The binder covers a largely hydrophobic, helical surface, edged by loops and lysines, on a DUF4352 domain-containing protein from Cytophagales. All structures here are predicted, and every binding outcome is computed from them rather than measured.

Target sequence: MQKVVTRSLALGLMASTLLGSGCAGSYTPIRPDRMATFQSSPANAPLQLGYQFDALRLHGHNKKYAKKEQKKGYHVVAVQVKNTTGSDVNFSRDAVLYYGDRPVIPVAADLAAHDMKQGVAIYLLYVLLNPTFTKTTTTNGYVTSSDGTTFYIGPFIAGGNMLGASLANKNFRRELEQYDLTNRTIHPGETVYGLLCLREAAVAPLRLELRTVASTPMPSAPAPAAAPALPPASSPIPGGNNN

Starting minibinder, 94 residues: SIKADLAELMAAMERRVDKLADEIPELDSDEARNFGSLPPPSRRKLYELAEEVVPKLSDLRERLNAQWREEVEAAGGDEELVNDRIREAIFELL

Here is the predicted structure of the unmutated complex.
């Protein structure tokens, strides 16, 4: 009872101190529209693609996110797309992104942001694992001492670091969503900038091509065995039954 | 168990902190670490979160201390061995 009141007051004071101490990694916006350097795909394409791998690492302050990028098998790629086709182009519907020779679909920004976020709750573990668990001196049922020096610092770090990490994760997600090209329409002559999240193990050249209408790949929906290019109520997938 | 209760606390705290972060418009992480720079409603919510966490964290620490004392006695007073074992068990939650 008294300890609960004292700990509540001490935690309040610790939260104030932790907000001033060393911290979780911040997020520095990439801002692909302000980047100076893009590696160009081959010339003479109707969709002109510039790209830059390692966009998170280029901004030094994003080391924790660059580490998550590598650990989770992602590449966050800054891109520049210019539409010279003469008509509107929807990035997801009308274009195919190639990673080397293989077509790829970028991972949705919110999923990629979730997978690559820095840990938040780990700072709570630092409070529990602080040397305050090492020992107490008791005399006939009374606790007469504790190792207090490191313990005061540990709880002070946790609250501020958790909030700082959470805010950095929010800012990271916001930027990936801001520059998400999914369903973005690119007008004739327009240059747009984006951040693509690719889950691929190795770096490969990127290129962007117009999608042909008759060969648009579909997700694992029903496969039209003998159906025309526009099946009205698509036949069930191959498998010999009406899935 | 202590480990299951800790995992639940960690998940709940992450959700609560993420919700608080969503309620603080355009505050960068450096300002968040400085409690005095937080807007008063955000400071109040952090106090409320701290008041909720303290009894749960204190309960877990008391239970860990009790387990720690038992294990140190079983290990012939080898505190560092027990500290390392408990730390490893807790970090498996990451």
């Amino acid at each position: 009872m008294q300890k609960v009141v004292t700990r509540s007051l001490a935690l309040g004071l610790m939260a104030s101190t932790l907000l001033g101490s060393g911290c979780a990694g911040s997020y520095t916006p990439i801002r692909p529209d302000r980047m100076a350097t893009f590696q160009s795909s081959p010339a003479n394409a109707p969709l002109q693609l510039g790209y830059q791998f390692d966009a998170l690492r280029l901004h030094g302050h994003n080391k924790k996110y660059a580490k998550k990028e590598q650990k989770k098998g992602y590449h966050v790629v800054a891109v520049q797309v210019k539409n010279t086709t003469g008509s509107d182009v929807n990035f997801s519907r009308d274009a195919v992104l190639y990673y080397g020779d293989r077509p790829v679909i970028p991972v949705a920004a919110d999923l990629a942001a979730h997978d690559m976020k820095q840990g938040v709750a780990i700072y709570l573990l630092y409070v529990l694992l602080n040397p305050t668990f090492t020992k107490t001196t008791t005399t006939n049922g009374y606790v007469t001492s504790s190792d207090g020096t490191t313990f005061y610092i540990g709880p002070f770090i946790a609250g501020g670091n958790m909030l700082g990490a959470s805010l950095a994760n929010k800012n990271f997600r916001r930027e990936l969503e801001q520059y998400d090209l999914t369903n973005r329409t690119i007008h004739p002559g327009e240059t747009v900038y984006g951040l693509l999240c690719l889950r691929e193990a190795a770096v490969a050249p990127l290129r962007l091509e117009l999608r042909t209408v008759a060969s648009t790949p579909m997700p694992s929906a029903p496969a039209p065995a003998a159906a025309p290019a526009l099946p009205p109520a698509s036949s069930p997938i191959p498998g010999g039954n009406n899935n | 168990s202590i480990k299951a209760d800790l995992a639940e606390l960690m998940a709940a705290m992450e959700r609560r902190v993420d919700k608080l972060a969503d309620e603080i418009p355009e505050l960068d992480s450096d300002e968040a670490r400085n409690f005095g720079s937080l807007p008063p409603p955000s400071r109040r919510k952090l106090y409320e979160l701290a008041e909720e966490v303290v009894p749960k964290l204190s309960d877990l620490r008391e239970r860990l201390n009790a387990q720690w004392r038992e294990e140190v006695e079983a290990a012939g007073g080898d505190e560092e061995l027990v500290n390392d074992r408990i730390r490893e068990a807790i970090f498996e939650l990451l």

The binder's first helix lies across target Leu124, Leu125, Leu128 and Leu163, while its third reaches target Phe133. Each step is compared with the parent sequence, the best design up to that point, and every replacement is in the binder.

## Step 1: p.Ala32Met and p.Arg61Leu

With p.Ala32Met and p.Arg61Leu, the design severely underperforms in silico. In the parent sequence, Ala32 rests against target Leu163, and Arg61 against target Leu128 and Phe133. The variant cannot be placed reliably. Crowding by methionine or loss of arginine's polar tip could be responsible.

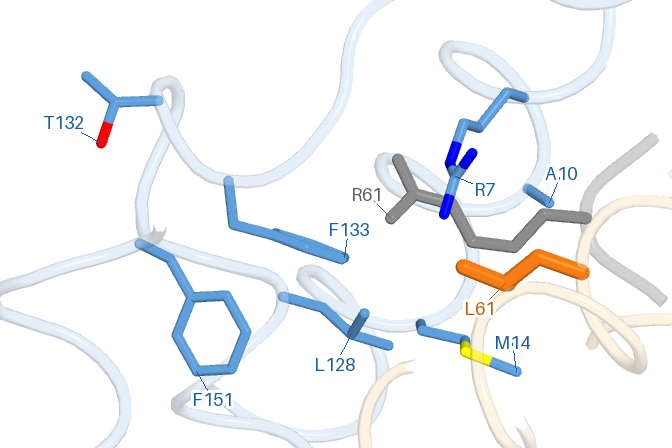
The p.Arg61Leu site, with the old side chain gray, the new one orange, and target residues including Leu128 and Phe133 blue. Only one of the repeated predictions is pictured each time, with dashes for its possible hydrogen bonds; the text counts only contacts that most of the models share.

## Step 2: p.Asp18Ser

The p.Asp18Ser variant is less likely to bind, by the model. Asp18, in helix 1, hydrogen-bonds to target Ser166. A shorter, neutral serine may fail to maintain that bond, although the variant's position is too uncertain to tell.

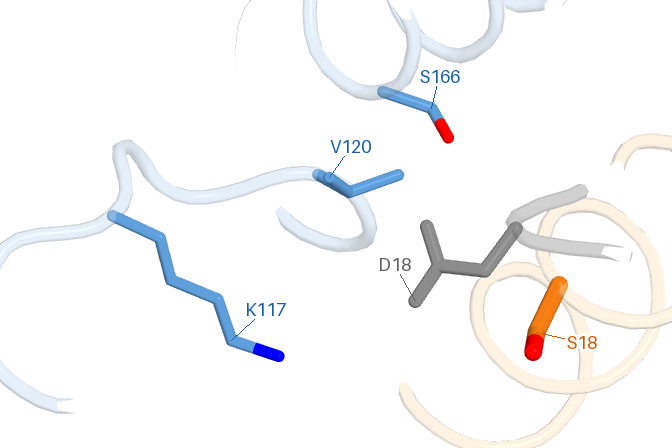
The p.Asp18Ser variant overlaid on the parent pose, near target Lys117, Val120 and Ser166.

## Step 3: p.Glu14Asp and p.Asn83Phe

Combining p.Glu14Asp with p.Asn83Phe makes binding far less likely, by the model. Glu14 in helix 1 forms a salt bridge with target Lys117 and touches target Val120; Asn83 in helix 4 has no consistent partner. No dependable complex emerges. Aspartate keeps the charge but may lack the reach, though the new phenylalanine could also be at fault.

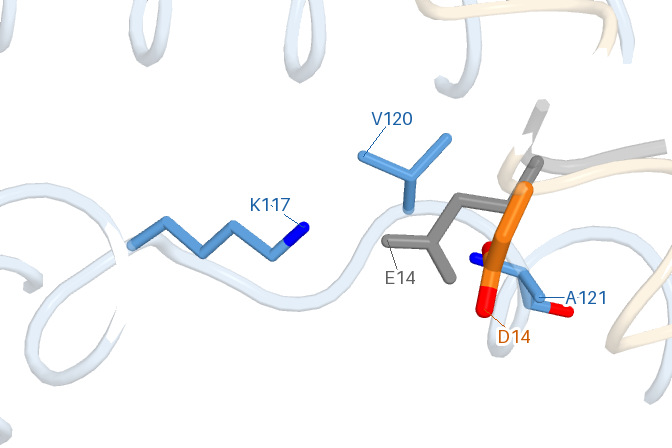
The p.Glu14Asp replacement superimposed on the parent pose, with target Lys117, Val120 and Ala121.

## Step 4: p.Tyr47Arg

On its own, p.Tyr47Arg underperforms in silico by a wide margin. Tyr47 in helix 3 makes no stable contact with the target, and the variant's placement is unresolved, so contacts offer no explanation. The aromatic ring may support the binder's own fold.

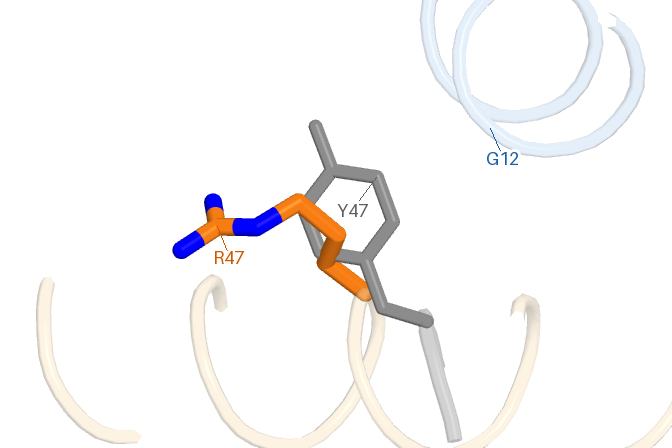
The p.Tyr47Arg variant laid over the parent pose, near target Gly12.

## Step 5: p.Ser58Arg and p.Asn65Asp

The pair p.Ser58Arg and p.Asn65Asp outperforms the start in silico, and both enter the parent sequence. Neither helix 3 position previously engages the target steadily. Arg58 now lies along target Phe133, Lys135 and Thr136 and hydrogen-bonds to that threonine, including its backbone, while Asp65 grazes target Ser8 and Leu9. Arginine's reach plausibly helps, but the two effects are not separated.

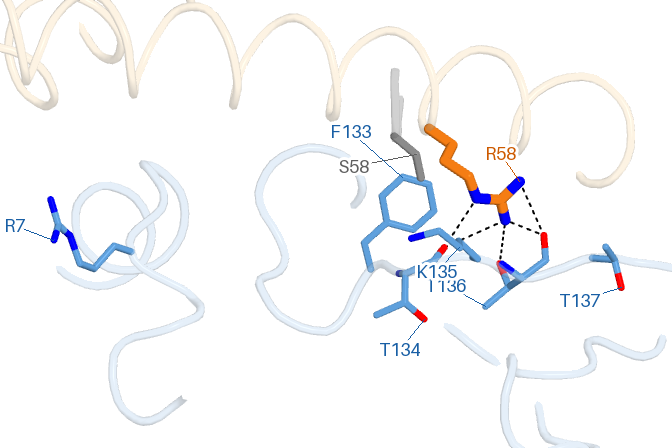
The p.Ser58Arg replacement beside target residues Phe133 through Thr137.

## Step 6: p.Ile24His

By the model, p.Ile24His is more likely to bind, and it is carried forward. This loop position trades a glancing contact with target Leu163 for an equally faint one with target Leu167, too little to explain the gain.

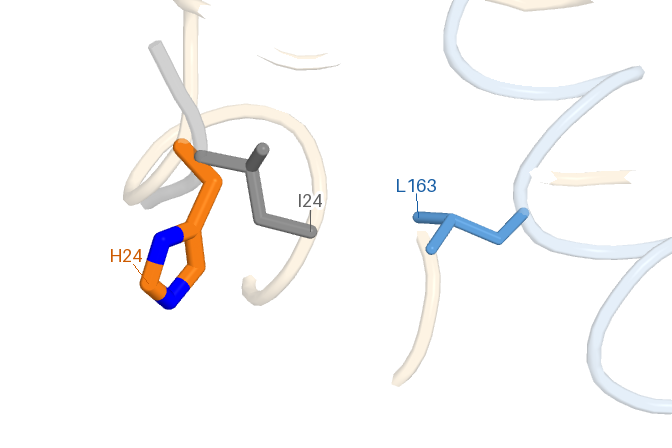
The p.Ile24His site with target Leu163.

## Step 7: p.Asp30Thr

The p.Asp30Thr variant performs about level with the parent sequence in silico and is not kept. Asp30 in helix 2 hydrogen-bonds to target Ser26, which threonine only brushes. That bond therefore seems dispensable.

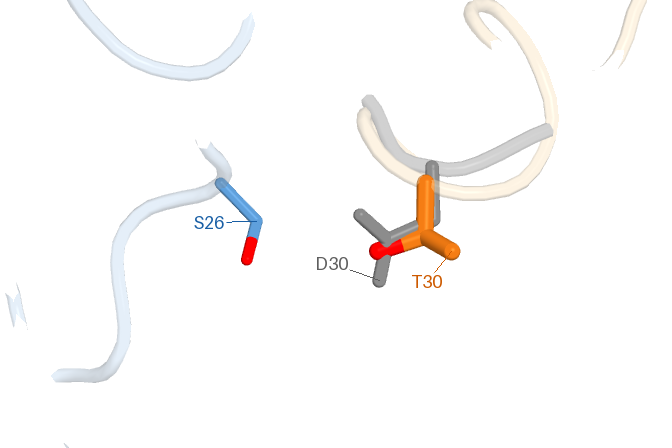
The p.Asp30Thr replacement next to target Ser26.

## Step 8: p.Ile86Leu

After p.Ile86Leu, binding is about as likely as before, by the model, so isoleucine stays. This helix 4 position loses its contact with target Leu9, while binder Asp22 gains one with target Lys170. The changes may be minor or may offset each other.

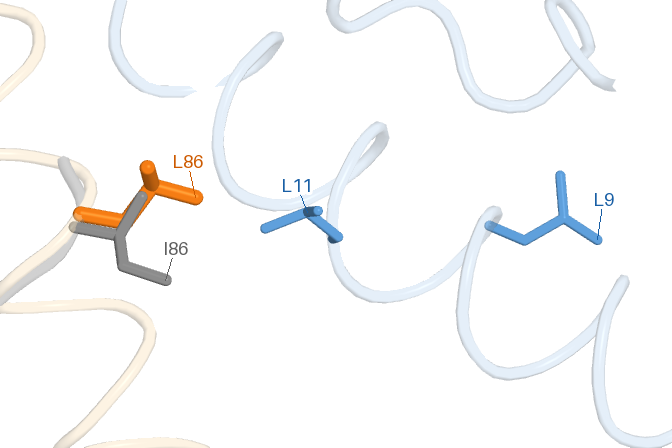
The p.Ile86Leu site with target Leu9 and Leu11.

## Step 9: p.Val17Glu and p.Arg58Lys

Together, p.Val17Glu and p.Arg58Lys greatly underperform in silico. Val17 in helix 1 nestles against target Met162 and Leu163. Glutamate keeps those neighbours, adds target Gly159 and hydrogen-bonds to the Leu163 backbone, while Lys58 retains arginine's contact with target Phe133. The binder shifts, however, parting its Leu57 from target Leu128 and its Arg61 from target Thr134. Burying a charge in a greasy patch is a likely cost, though the lysine may contribute.

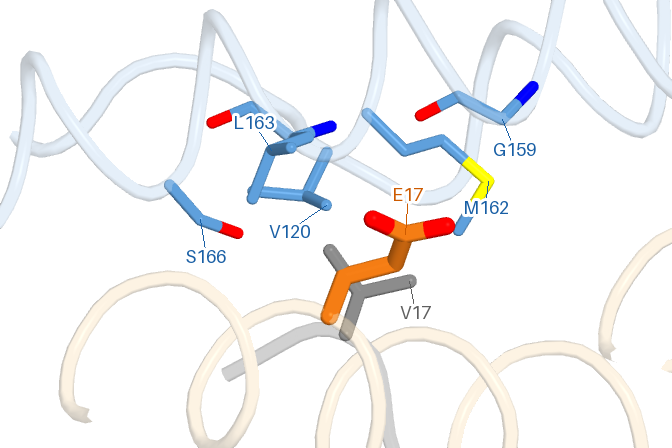
The p.Val17Glu replacement among target Val120, Gly159, Met162, Leu163 and Ser166.

## Step 10: p.Ala32Gly and p.Val53Ile

A design carrying p.Ala32Gly and p.Val53Ile is less likely to bind, by the model. Ile53 in helix 3 meets target Leu124 more fully than valine does, but Gly32 gives up alanine's contact with target Leu163. Nearby, binder Leu27 and Ser29 lose contacts, binder Arg33 gains some, and binder Asp28 pairs with target Arg174. Flexible glycine may loosen helix 2, although neither replacement is tested alone.

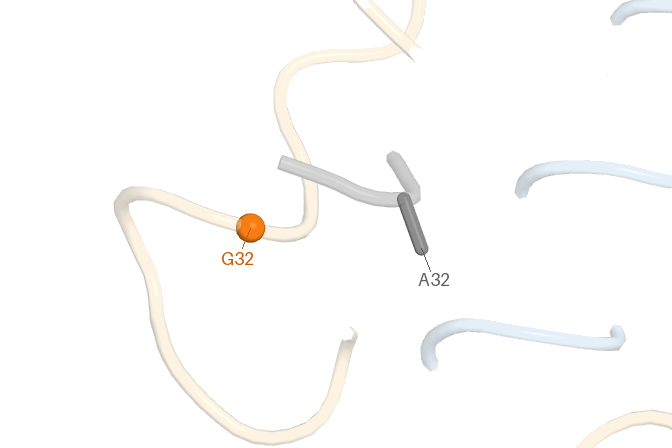
The p.Ala32Gly site, with the old binder overlaid on the new pose and no target residue close enough to draw.

## Step 11: p.Ser42Val

The p.Ser42Val variant outperforms the parent sequence in silico and takes its place. Serine at this helix 3 position has no regular target partner, whereas valine lightly touches target Leu163. Binder Val17 also gains target Val120, and binder Ser29 gains target Leu167 and Ala168. A nonpolar side chain here may help the surrounding interface settle.

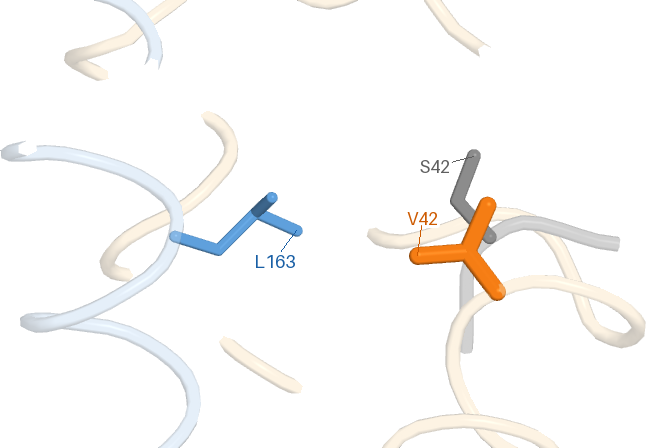
The p.Ser42Val replacement near target Leu163.

## Step 12: p.Arg61His

In silico, p.Arg61His underperforms. Arg61 hydrogen-bonds to the backbone of target Leu128 and Asn130 and leans on target Phe133. Histidine preserves all but the Asn130 bond, suggesting that arginine's length and multiple donors matter. Helix 4 gains contacts with target Met14 and Leu18, but binder Met10 and Val53 lose target Leu125 and Leu124, respectively.

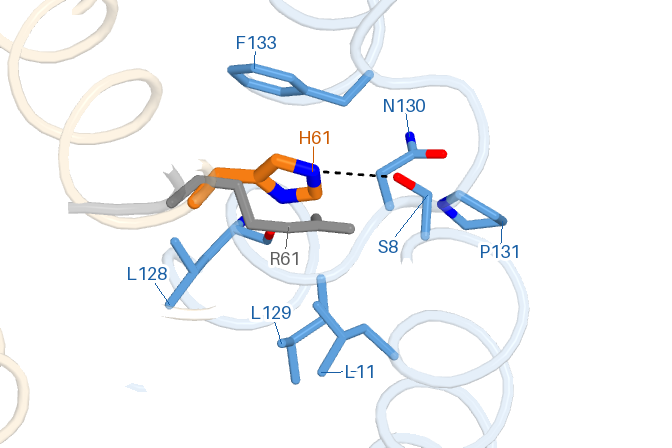
The p.Arg61His site with target residues including Leu128, Asn130 and Phe133.

## Step 13: p.Trp68Ile

The replacement p.Trp68Ile makes little difference in silico and is set aside. Trp68 in helix 3 contacts target Arg7 and Leu9, while isoleucine finds target Leu11 instead. One hydrophobic contact apparently substitutes for another.

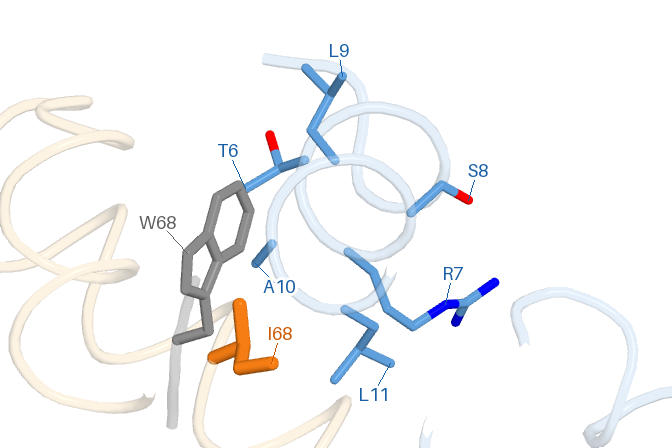
The p.Trp68Ile replacement alongside target residues Thr6 through Leu11.

## Step 14: p.Asp22Glu

By the model, p.Asp22Glu is roughly as likely to bind as the parent sequence, which is retained. Asp22 in helix 1 forms a salt bridge with target Lys170. The longer glutamate still touches that lysine but pairs with target Arg173, so either acid seems to suit this basic edge.

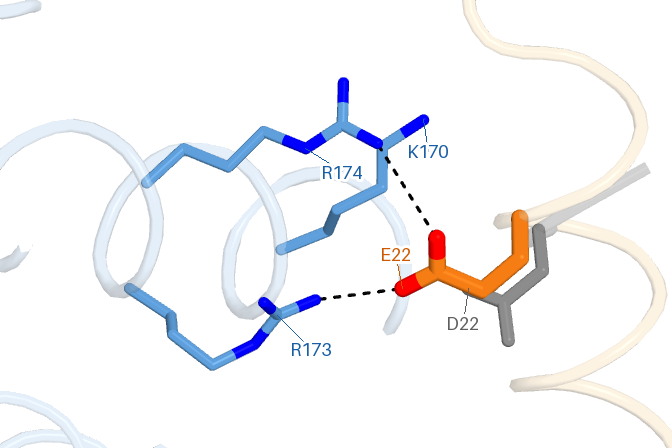
The p.Asp22Glu site with target Lys170, Arg173 and Arg174.

## Step 15: p.Asp18Tyr

With p.Asp18Tyr, binding becomes much less likely, by the model. Tyrosine touches target Val120, Ser166 and Asn169 and hydrogen-bonds to Asn169, but the bond to Ser166 disappears. Binder Val17, Val53 and Arg61 also lose target Val120, Leu124 and Phe133, respectively. Since small serine also underperforms, bulk is probably only part of the problem, and the carboxylate itself appears valuable.

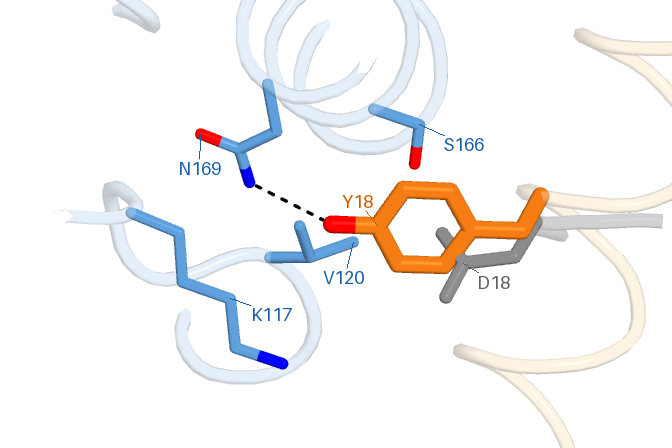
The p.Asp18Tyr replacement among target Lys117, Val120, Ser166 and Asn169.

## Step 16: p.Asp18His and p.Arg61Tyr

The combination of p.Asp18His and p.Arg61Tyr underperforms heavily in silico. His18 merely skims target Ser166, and Tyr61 rests on target Leu128 without arginine's backbone bonds. Binder Val17, Leu38 and Val53 each lose a hydrophobic contact too. Removing both polar anchors probably explains the drop, though their shares are unknown.

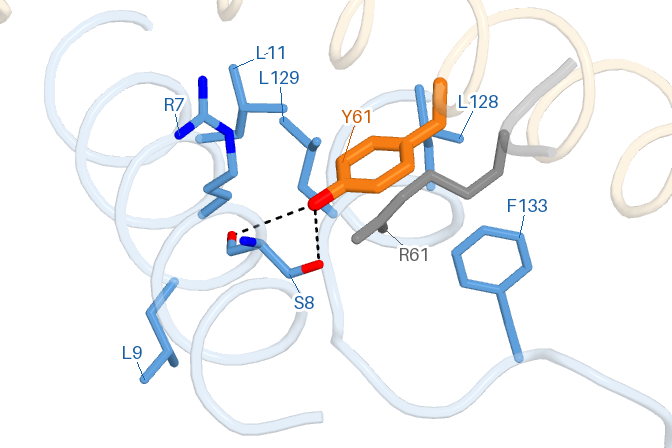
The p.Arg61Tyr site with target residues including Leu128, Leu129 and Phe133.

## What the target wants

The best design comes from step 11 and far outperforms the start in silico. It carries p.Ile24His, p.Ser42Val, p.Ser58Arg and p.Asn65Asp.

Its sequence: SIKADLAELMAAMERRVDKLADEHPELDSDEARNFGSLPPPVRRKLYELAEEVVPKLRDLRERLDAQWREEVEAAGGDEELVNDRIREAIFELL

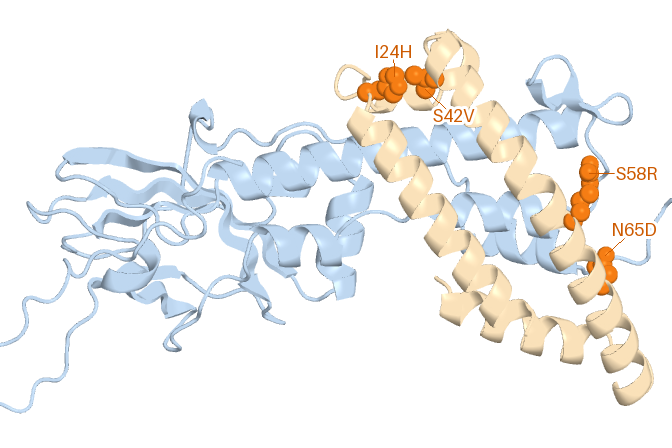
The whole final complex, with the target pale blue, the binder pale orange, and side chains that differ from the start as orange spheres.

The predictions favor a hydrophobic face held by well-placed polar groups. Binder Leu6, Met10, Met13, Val53, Leu57, Ile90 and Leu94 cover the target helix around Leu124, Leu125 and Leu128, although most of these positions are never varied. Binder Val17, Leu20 and Ala32 gather around target Leu163, and valine is preferred to serine at nearby position 42.

Among the binder's polar residues, the clearest preferences are for aspartate at 18, bonding to target Ser166, and arginine at 61, reaching the backbone of target Leu128 and Asn130. Paired replacements give weaker support to glutamate at 14, opposite target Lys117, and arginine at 58, beside target Phe133. Histidine is favored at 24, as is tyrosine at 47, which touches target Phe156 in the best design. Binder positions 22, 30, 68 and 86 tolerate the alternatives tried.

The predictions argue against replacing binder Asp18 or Arg61, or putting arginine at 47. More tentatively, they disfavor a charge at 17 and either methionine or glycine at 32. New contacts are a poor trade, by the model, when they displace the anchoring hydrogen bonds.